Fitting a small helical binder to ATP synthase subunit delta

A protein surface that mixes oily side chains with charged ones poses an awkward problem. A binder has to cover the nonpolar parts while leaving each polar group either a partner or a way out to water. This site on ATP synthase subunit delta from Gemmatimonadota was such a surface, with leucine, alanine and tyrosine lying close to lysine and arginine.

The target sequence was: MREVTIARNYAETLLSLAKHAGAPEAWGTLMDEATAALGTPSIEAVMMSPRVTKEKKVEIIRLALQGAPSPFILFLAAVVKRGRQMLLPQIADEYRTLVDVQLNRVRAGVTLARDVDALTRQVLVERLKTAIGKDVIAGFAVDPSLLGGVVVKIGDRVYDGSVRKRLAMLRNKLISR

The starting design, a 73-residue minibinder, was: NKKKSKKKKKKQKKKKKLLKKYMEKILKKFDKNKKNGDSDEELEELLELYLELADSDPDDDEDIYTEMLEELQ

The predicted pose of the binder on its target:
Amino acid sequence: MREVTIARNYAETLLSLAKHAGAPEAWGTLMDEATAALGTPSIEAVMMSPRVTKEKKVEIIRLALQGAPSPFILFLAAVVKRGRQMLLPQIADEYRTLVDVQLNRVRAGVTLARDVDALTRQVLVERLKTAIGKDVIAGFAVDPSLLGGVVVKIGDRVYDGSVRKRLAMLRNKLISR
Amino acid sequence: NKKKSKKKKKKQKKKKKLLKKYMEKILKKFDKNKKNGDSDEELEELLELYLELADSDPDDDEDIYTEMLEELQ
């Protein structure tokens, strides 16, 4: 079985627990925080070491995450006992995708030729919501090498509103005449 | 080869049904332990077995899935 399939199965497990707790988004934040904490170089070295017992690794998780809900801590302990702690970043990514699907939400990477103010960013997000028919969480980046306009990436799809794309669309209209 | 793909898809669907039943029992156990103040050690073991089932290849041994589900009875 491939690692991505394992990570997705574990993310579905986490989602089942999180939905039962009534907090699927909050558990996404918890998972990101746990992944970051356990990814600290010194902690990661211990978590990946075959010389450290699984019981000791679980103890580290309990200490690092003392404020987290018990079912969340038990999930991470189970992942460690299965020897799958190296998959925590992938599990977090798959979990986020599952929560977004459940909330009818997409994440969009928006690349601009130059930075824009918060009002313009909000207008762009609202236009994306209307065009897609879903809620949108947008991450903005600036690439000065764009000729102008905007590039939007959702999953594997790229929507290019740059000058290059607009010229191509105009050319197609002239051909159809 | 379409015959093998259809058989594999059917086994994966059956595995998902078993996992769903297993998770429902785990969640009921969480509620019971919270109400009673019981130790979570058994729940940790149940989650580990659940993840073992989730990791298993549905093409291998259907009897293992059935036996693990029955242990939740």
């Amino acid at each position: 079985m491939r690692e991505v399939t394992i990570a997705r199965n574990y993310a579905e497990t986490l989602l089942s627990l999180a939905k039962h707790a009534g907090a699927p988004e909050a558990w996404g934040t918890l998972m990101d925080e746990a992944t970051a904490a356990l990814g600290t170089p010194s902690i990661e070295a211990v978590m990946m070491s075959p010389r450290v017992t699984k019981e000791k690794k679980v103890e580290i998780i309990r200490l690092a995450l003392q404020g987290a809900p018990s079912p969340f801590i038990l999930f991470l302990a189970a992942v460690v006992k299965r020897g799958r702690q190296m998959l925590l970043p992938q599990i977090a990514d798959e979990y986020r995708t599952l929560v977004d699907v459940q909330l009818n939400r997409v994440r969009a990477g928006v690349t601009l030729a130059r930075d824009v103010d918060a009002l313009t960013r909000q207008v762009l997000v609202e236009r994306l919501k209307t065009a897609i028919g879903k809620d949108v969480i947008a991450g903005f980046a600036v690439d000065p090498s764009l000729l102008g306009g905007v590039v939007v990436k959702i999953g594997d799809r790229v929507y290019d509103g740059s000058v290059r794309k607009r010229l191509a669309m105009l050319r197609n209209k002239l051909i159809s005449r | 080869n379409k015959k093998k793909s259809k058989k594999k898809k059917k086994k994966q669907k059956k595995k998902k049904k078993l996992l769903k039943k297993y998770m429902e029992k785990i969640l009921k156990k969480f509620d019971k332990n919270k109400k009673n103040g019981d130790s979570d050690e058994e729940l940790e073991e149940l989650l580990e077995l659940y993840l073992e089932l989730a990791d298993s290849d549905p093409d291998d041994d259907e009897d293992i899935y059935t036996e693990m589900l029955e242990e939740l009875q």

All structures and binding changes here were computed predictions, not laboratory observations. Each variant was built on the best design so far, called the parent sequence, and compared with it.

Swapping Leu51 to Met in the binder's second helix decreased its predicted affinity for the target. Leucine had nestled among the target's Tyr10, Thr13, Ala78, Val79 and Arg82. Methionine kept most of those neighbors, trading Thr13 for Phe75, while the binder's Glu44 and Glu48 each lost some packing. A flexible, unbranched chain may have filled this hollow less snugly.

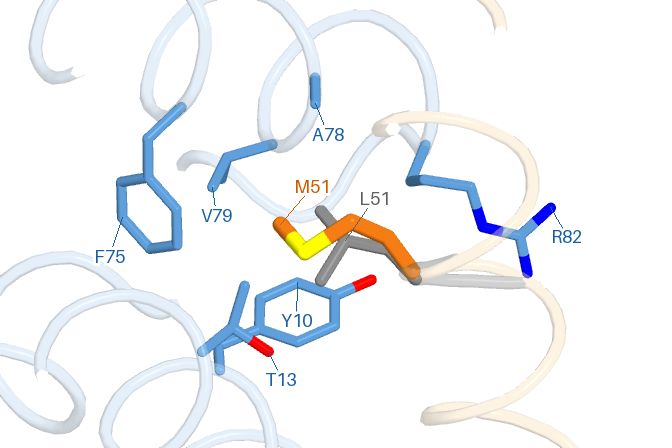
Binder Leu51 to Met, with the old side chain in gray, the new in orange, and target residues including Tyr10, Thr13 and Phe75 in blue. These views use one predicted model apiece and draw its polar contacts as dashes; the discussion ignores those that don't recur across predictions.

With Asp40 to Lys and Leu51 to Met together, predicted engagement of the target waned sharply. Asp40, also on the binder's second helix, had hydrogen-bonded to the target's Ser70 and rested against Leu74. The variant could not be placed reliably, so its contacts were unknown, though disturbing two separate parts of the interface plausibly compounded the cost.

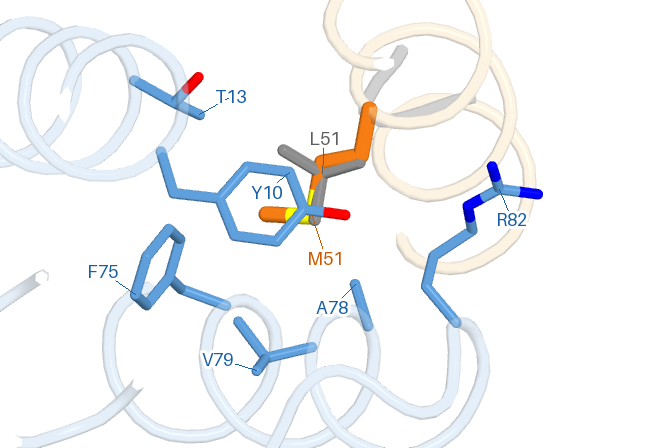
Binder Leu51 to Met in the double swap, with target Tyr10, Thr13, Phe75, Ala78, Val79 and Arg82.

Carrying the binder swap Leu43 to Val, the modelled complex appeared about as stable as that of the parent sequence. Both side chains only grazed the target's Leu74 from the second helix, so there was probably little to lose by shortening this one. The swap was not kept.

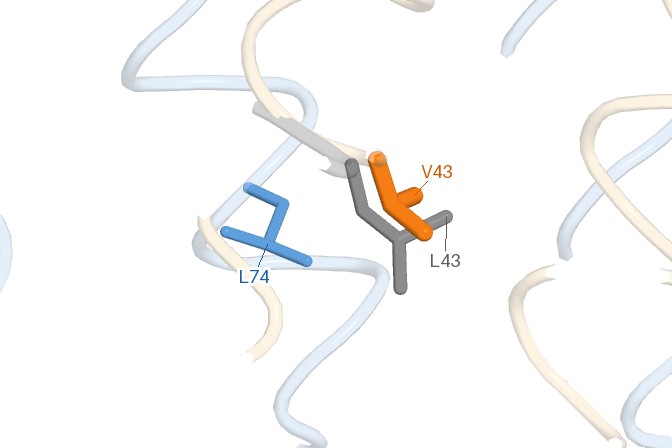
Binder Leu43 to Val beside target Leu74.

The Leu47 to Tyr variant's engagement with the target was predicted to fade badly. Leucine, midway along the second helix, had lain against the target's Leu17 and Leu74. No dependable arrangement emerged with tyrosine, whose large ring and polar hydroxyl may not have fitted that greasy spot.

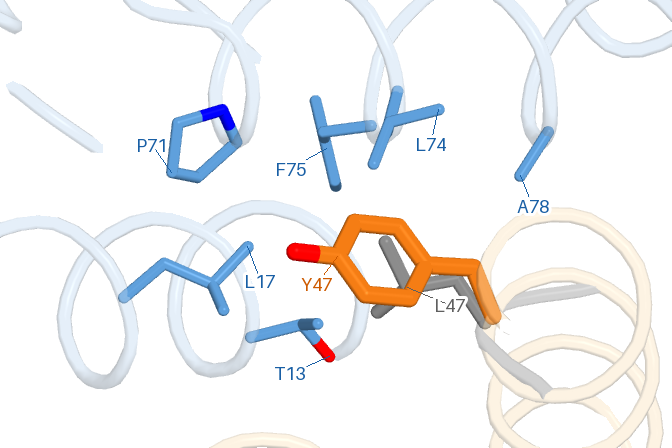
Binder Leu47 to Tyr among target residues including Leu17, Leu74 and Phe75.

As I read the prediction, binder Leu51 to Arg was a large loss for binding. The model could not settle on a complex. Arginine would have brought a positive charge into a largely nonpolar hollow beside the target's own Arg82, which probably made it much harder to accommodate than methionine.

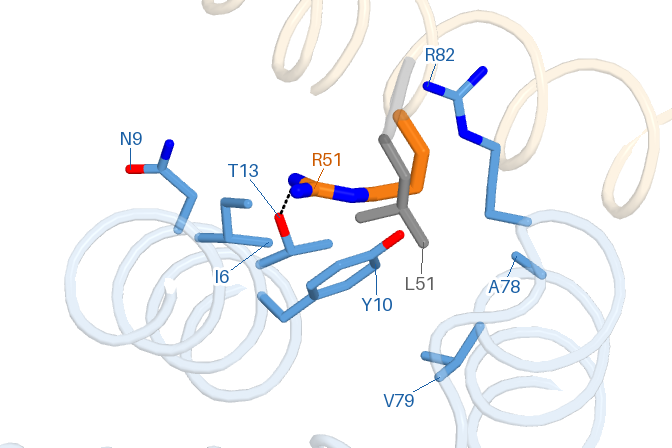
Binder Leu51 to Arg among target residues including Tyr10, Val79 and Arg82.

Given binder Asp40 to Lys alone, the model expected diminished binding. Lysine merely brushed the target's Ser70 and Leu74, and the hydrogen bond was gone. The short carboxylate seemed a better partner for the serine than a long, positive chain. Like Leu51 to Met, this swap cost less alone than the two had together.

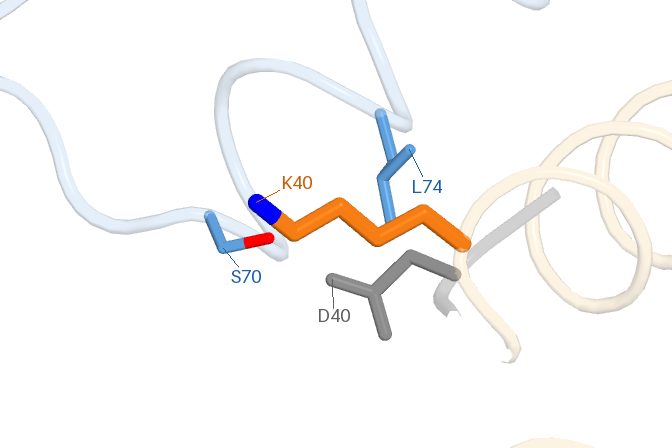
Binder Asp40 to Lys with target Ser70 and Leu74.

Introducing Phe30 to Trp and Asp57 to Tyr into the binder left its predicted affinity about unchanged. On the first helix, phenylalanine had touched the target's Leu17, Pro71 and Leu74. Tryptophan gave up Leu74 and added His20, Ala21 and Trp27. The new tyrosine, at a loop position with no steady contact before, only skimmed the target's Thr5 and Asn9. The wider footprint brought no evident benefit, and the starting design remained the parent sequence.

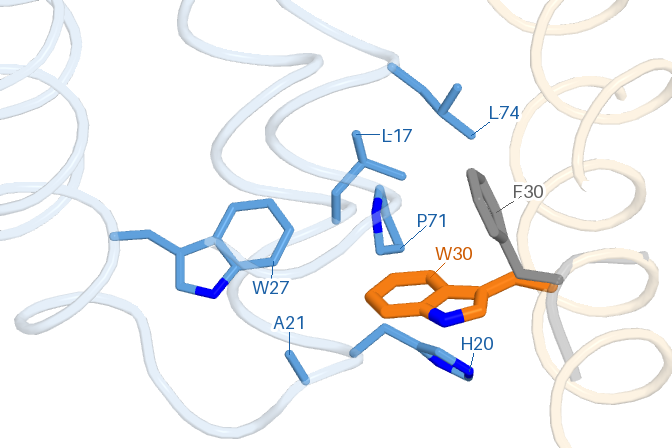
Binder Phe30 to Trp with target Leu17, His20, Ala21, Trp27, Pro71 and Leu74.

With binder Asp31 to Asn and Glu52 to Pro, computed engagement fell steeply, leaving no trustworthy structure. The aspartate had hydrogen-bonded to the target's His20, and the glutamate had leaned on its Arg82. Proline lacks the backbone hydrogen that a helix relies on, so damage to the second helix was a reasonable suspect, but neither swap was tried alone.

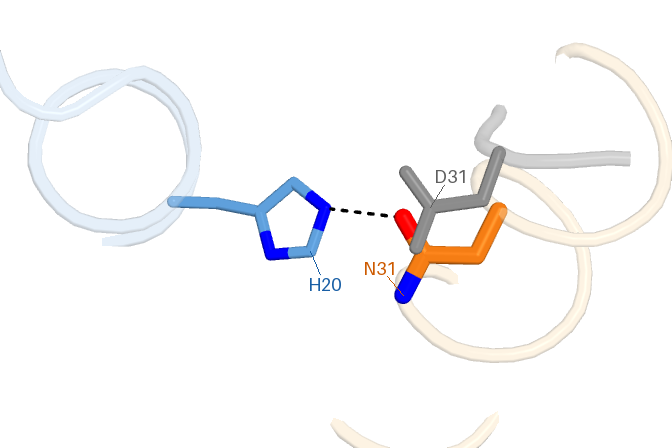
Binder Asp31 to Asn beside target His20.

Carrying the binder swaps Glu48 to Val and Ala54 to Gln, the modelled complex appeared more stable than that of the parent sequence. Both sat on the second helix. Glutamate had lain along the target's Lys81 and Arg82, whereas valine met Lys81 and the nonpolar Ala78. Alanine had offered only a backbone hydrogen bond to the target's Asn9. Glutamine rested against Asn9, hydrogen-bonded to its backbone and made another hydrogen bond to Thr13. The nonpolar fit, the longer polar reach or both could have helped. This variant became the parent sequence.

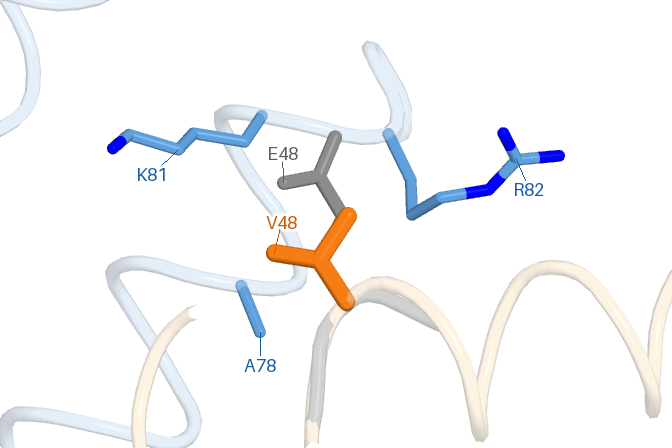
Binder Glu48 to Val with target Ala78, Lys81 and Arg82.

The Asp55 to Pro variant's hold on the target was predicted to weaken. Near the end of the second helix, aspartate had hydrogen-bonded to the target's Tyr10 and formed salt bridges with Arg82 and Arg84. Proline managed only a backbone hydrogen bond to the target's Asn9, and the binder's Gln54 lost its hydrogen bonds too. Dismantling this polar network probably outweighed the packing gained elsewhere.

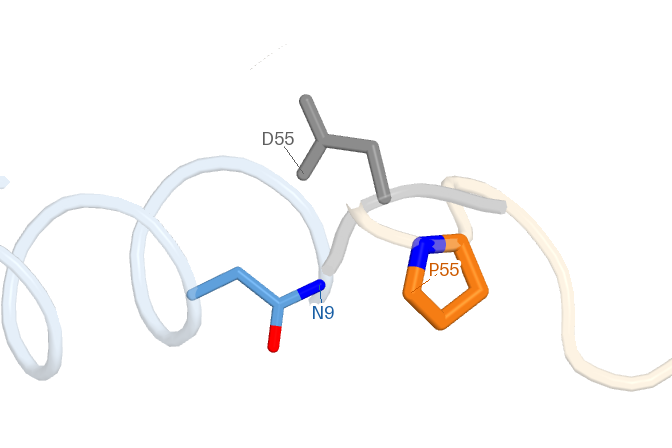
Binder Asp55 to Pro near target Asn9, with the old binder laid onto the new pose.

To my eye, binder Asp31 to Leu with Asp55 to Glu was a loss for predicted binding. Leucine still touched the target's His20 but could not hydrogen-bond to it. Glutamate preserved the links to the target's Tyr10, Arg82 and Arg84 and also reached Ile6. The missing histidine bond was the more visible explanation, although the longer acid might have carried a cost of its own.

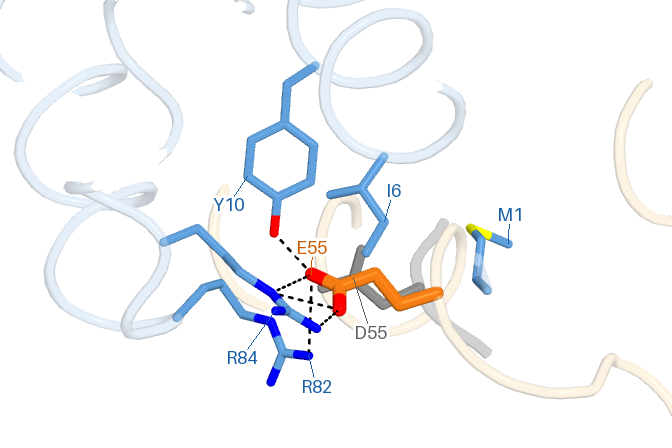
Binder Asp55 to Glu with target residues including Ile6, Tyr10, Arg82 and Arg84.

Given binder Leu27 to Ile and Leu47 to Asp, the model expected greatly diminished binding and found no convincing placement. In the parent sequence, Leu27 on the first helix had covered the target's Leu17 and His20, while Leu47 met the target's Leu74. Pressing a charge against leucine looked more harmful than exchanging one oily side chain for its isomer, though the two effects were not separated.

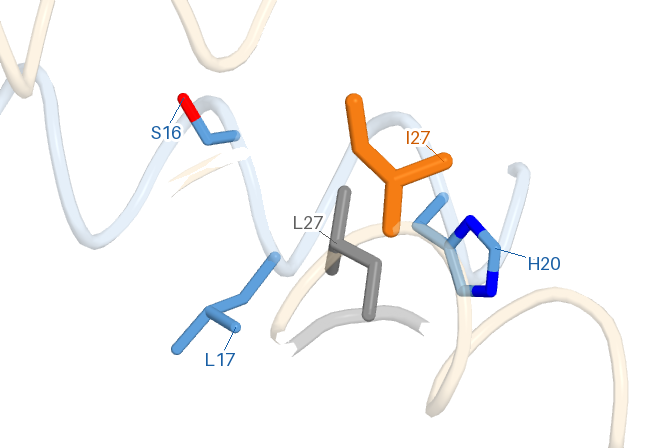
Binder Leu27 to Ile with target Ser16, Leu17 and His20, the variant laid onto the earlier design's pose.

Introducing Asp55 to Tyr into the binder lowered its predicted affinity. The ring found the target's Ile6 but gave up the hydrogen bond to Tyr10 and the salt bridges to Arg82 and Arg84. Together with the proline result, this suggested that a negative charge mattered more here than added nonpolar surface.

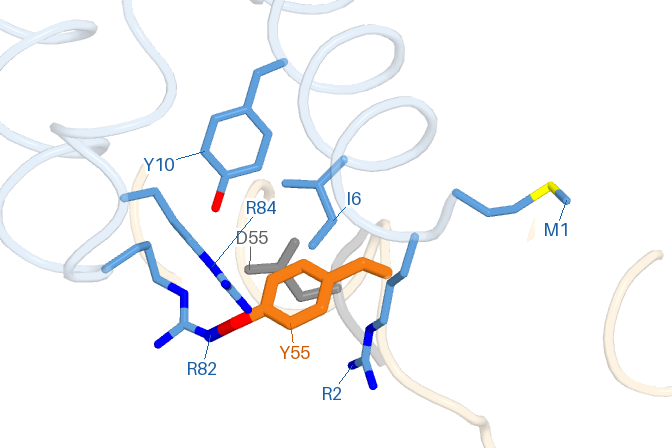
Binder Asp55 to Tyr with target residues including Ile6, Tyr10, Arg82 and Arg84.

With binder Leu27 to Ser and Val48 to Gln, modelled engagement dropped a long way. Serine stayed against the target's His20, with a backbone hydrogen bond, but no longer reached Leu17. Glutamine left the target's Ala78 and lay along Lys81 and Arg82, much as the original glutamate had. Each swap removed a nonpolar contact, a plausible cause even though the binder's Leu47 picked up the target's Leu17. How the cost divided between them was unclear.

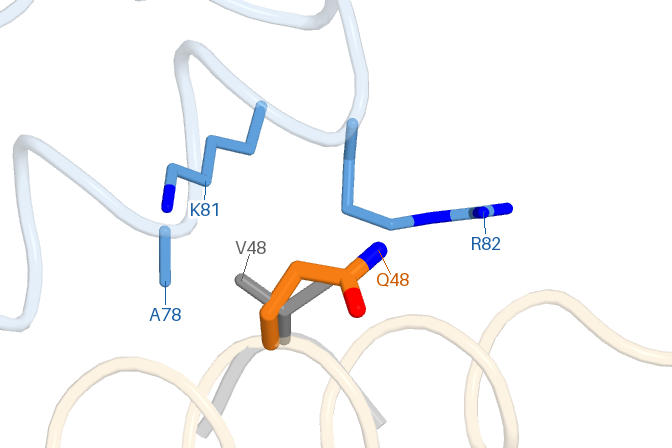
Binder Val48 to Gln with target Ala78, Lys81 and Arg82.

Carrying binder Phe30 to Val, the computed complex appeared more stable than that of the parent sequence. Valine kept the contact with the target's Pro71 and let go of Leu17 and Leu74. The contacts did not explain the gain, since nothing new appeared. The swap was carried forward into a new parent sequence.

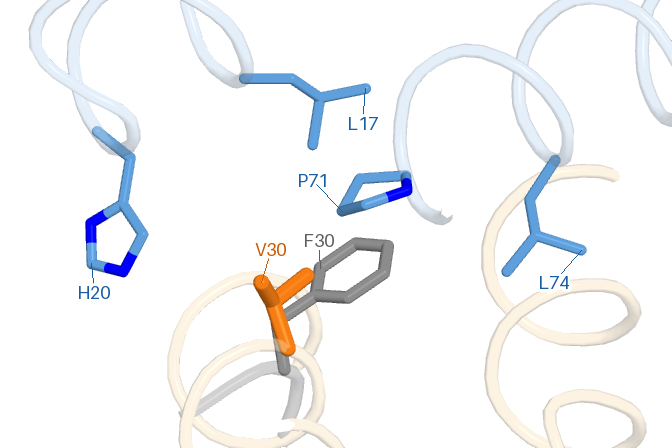
Binder Phe30 to Val with target Leu17, His20, Pro71 and Leu74.

The Thr66 to Lys variant's engagement with the target was predicted to remain about steady. This position lay on the binder's third helix, where neither residue made lasting contact with the target, which probably accounted for the indifference. The swap was not kept.

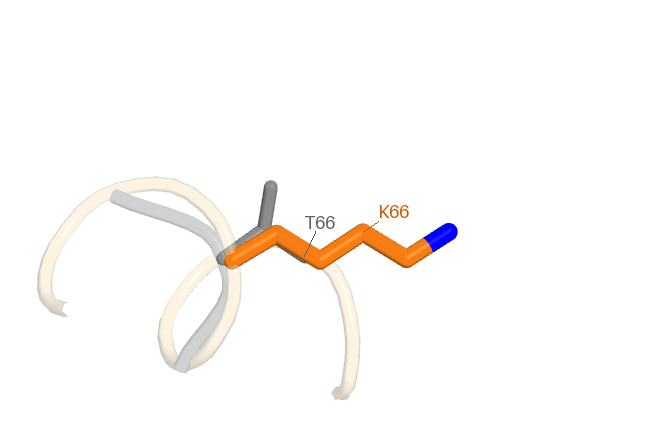
Binder Thr66 to Lys, with no target residue close enough to be drawn.

The best design overall combined Phe30 to Val, Glu48 to Val and Ala54 to Gln. It was predicted to bind better than the starting design, and its interface was modelled with confidence.

Its sequence was: NKKKSKKKKKKQKKKKKLLKKYMEKILKKVDKNKKNGDSDEELEELLVLYLELQDSDPDDDEDIYTEMLEELQ

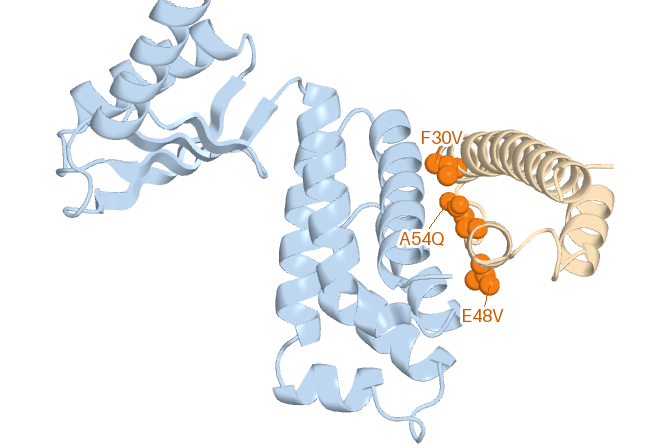
The whole final complex, with the target in pale blue, the binder in pale orange and the side chains that differ from the start as orange spheres.

For this target, the predictions favored a core of modestly sized, branched nonpolar side chains. That meant binder Leu51 in the hollow by the target's Tyr10 and Val79, Leu47 against the target's Leu74, and Leu27 over its Leu17 and His20. Valine was preferred to phenylalanine at binder position 30, beside the target's Pro71. Binder Val48 and Gln54 were favored as a pair, one meeting the target's Ala78 and the other hydrogen-bonding to its Asn9 and Thr13.

Around that core, the predictions favored acids with specific partners: binder Asp55 for the target's Tyr10, Arg82 and Arg84, Asp40 for its Ser70 and, less certainly, Asp31 for its His20. Binder Glu44 formed salt bridges with the target's Arg62 and Lys81 but was never varied. The computed results argued against charge in the nonpolar core, a bulky ring at binder position 47, proline in the second helix, and giving up a well-placed acid for extra packing.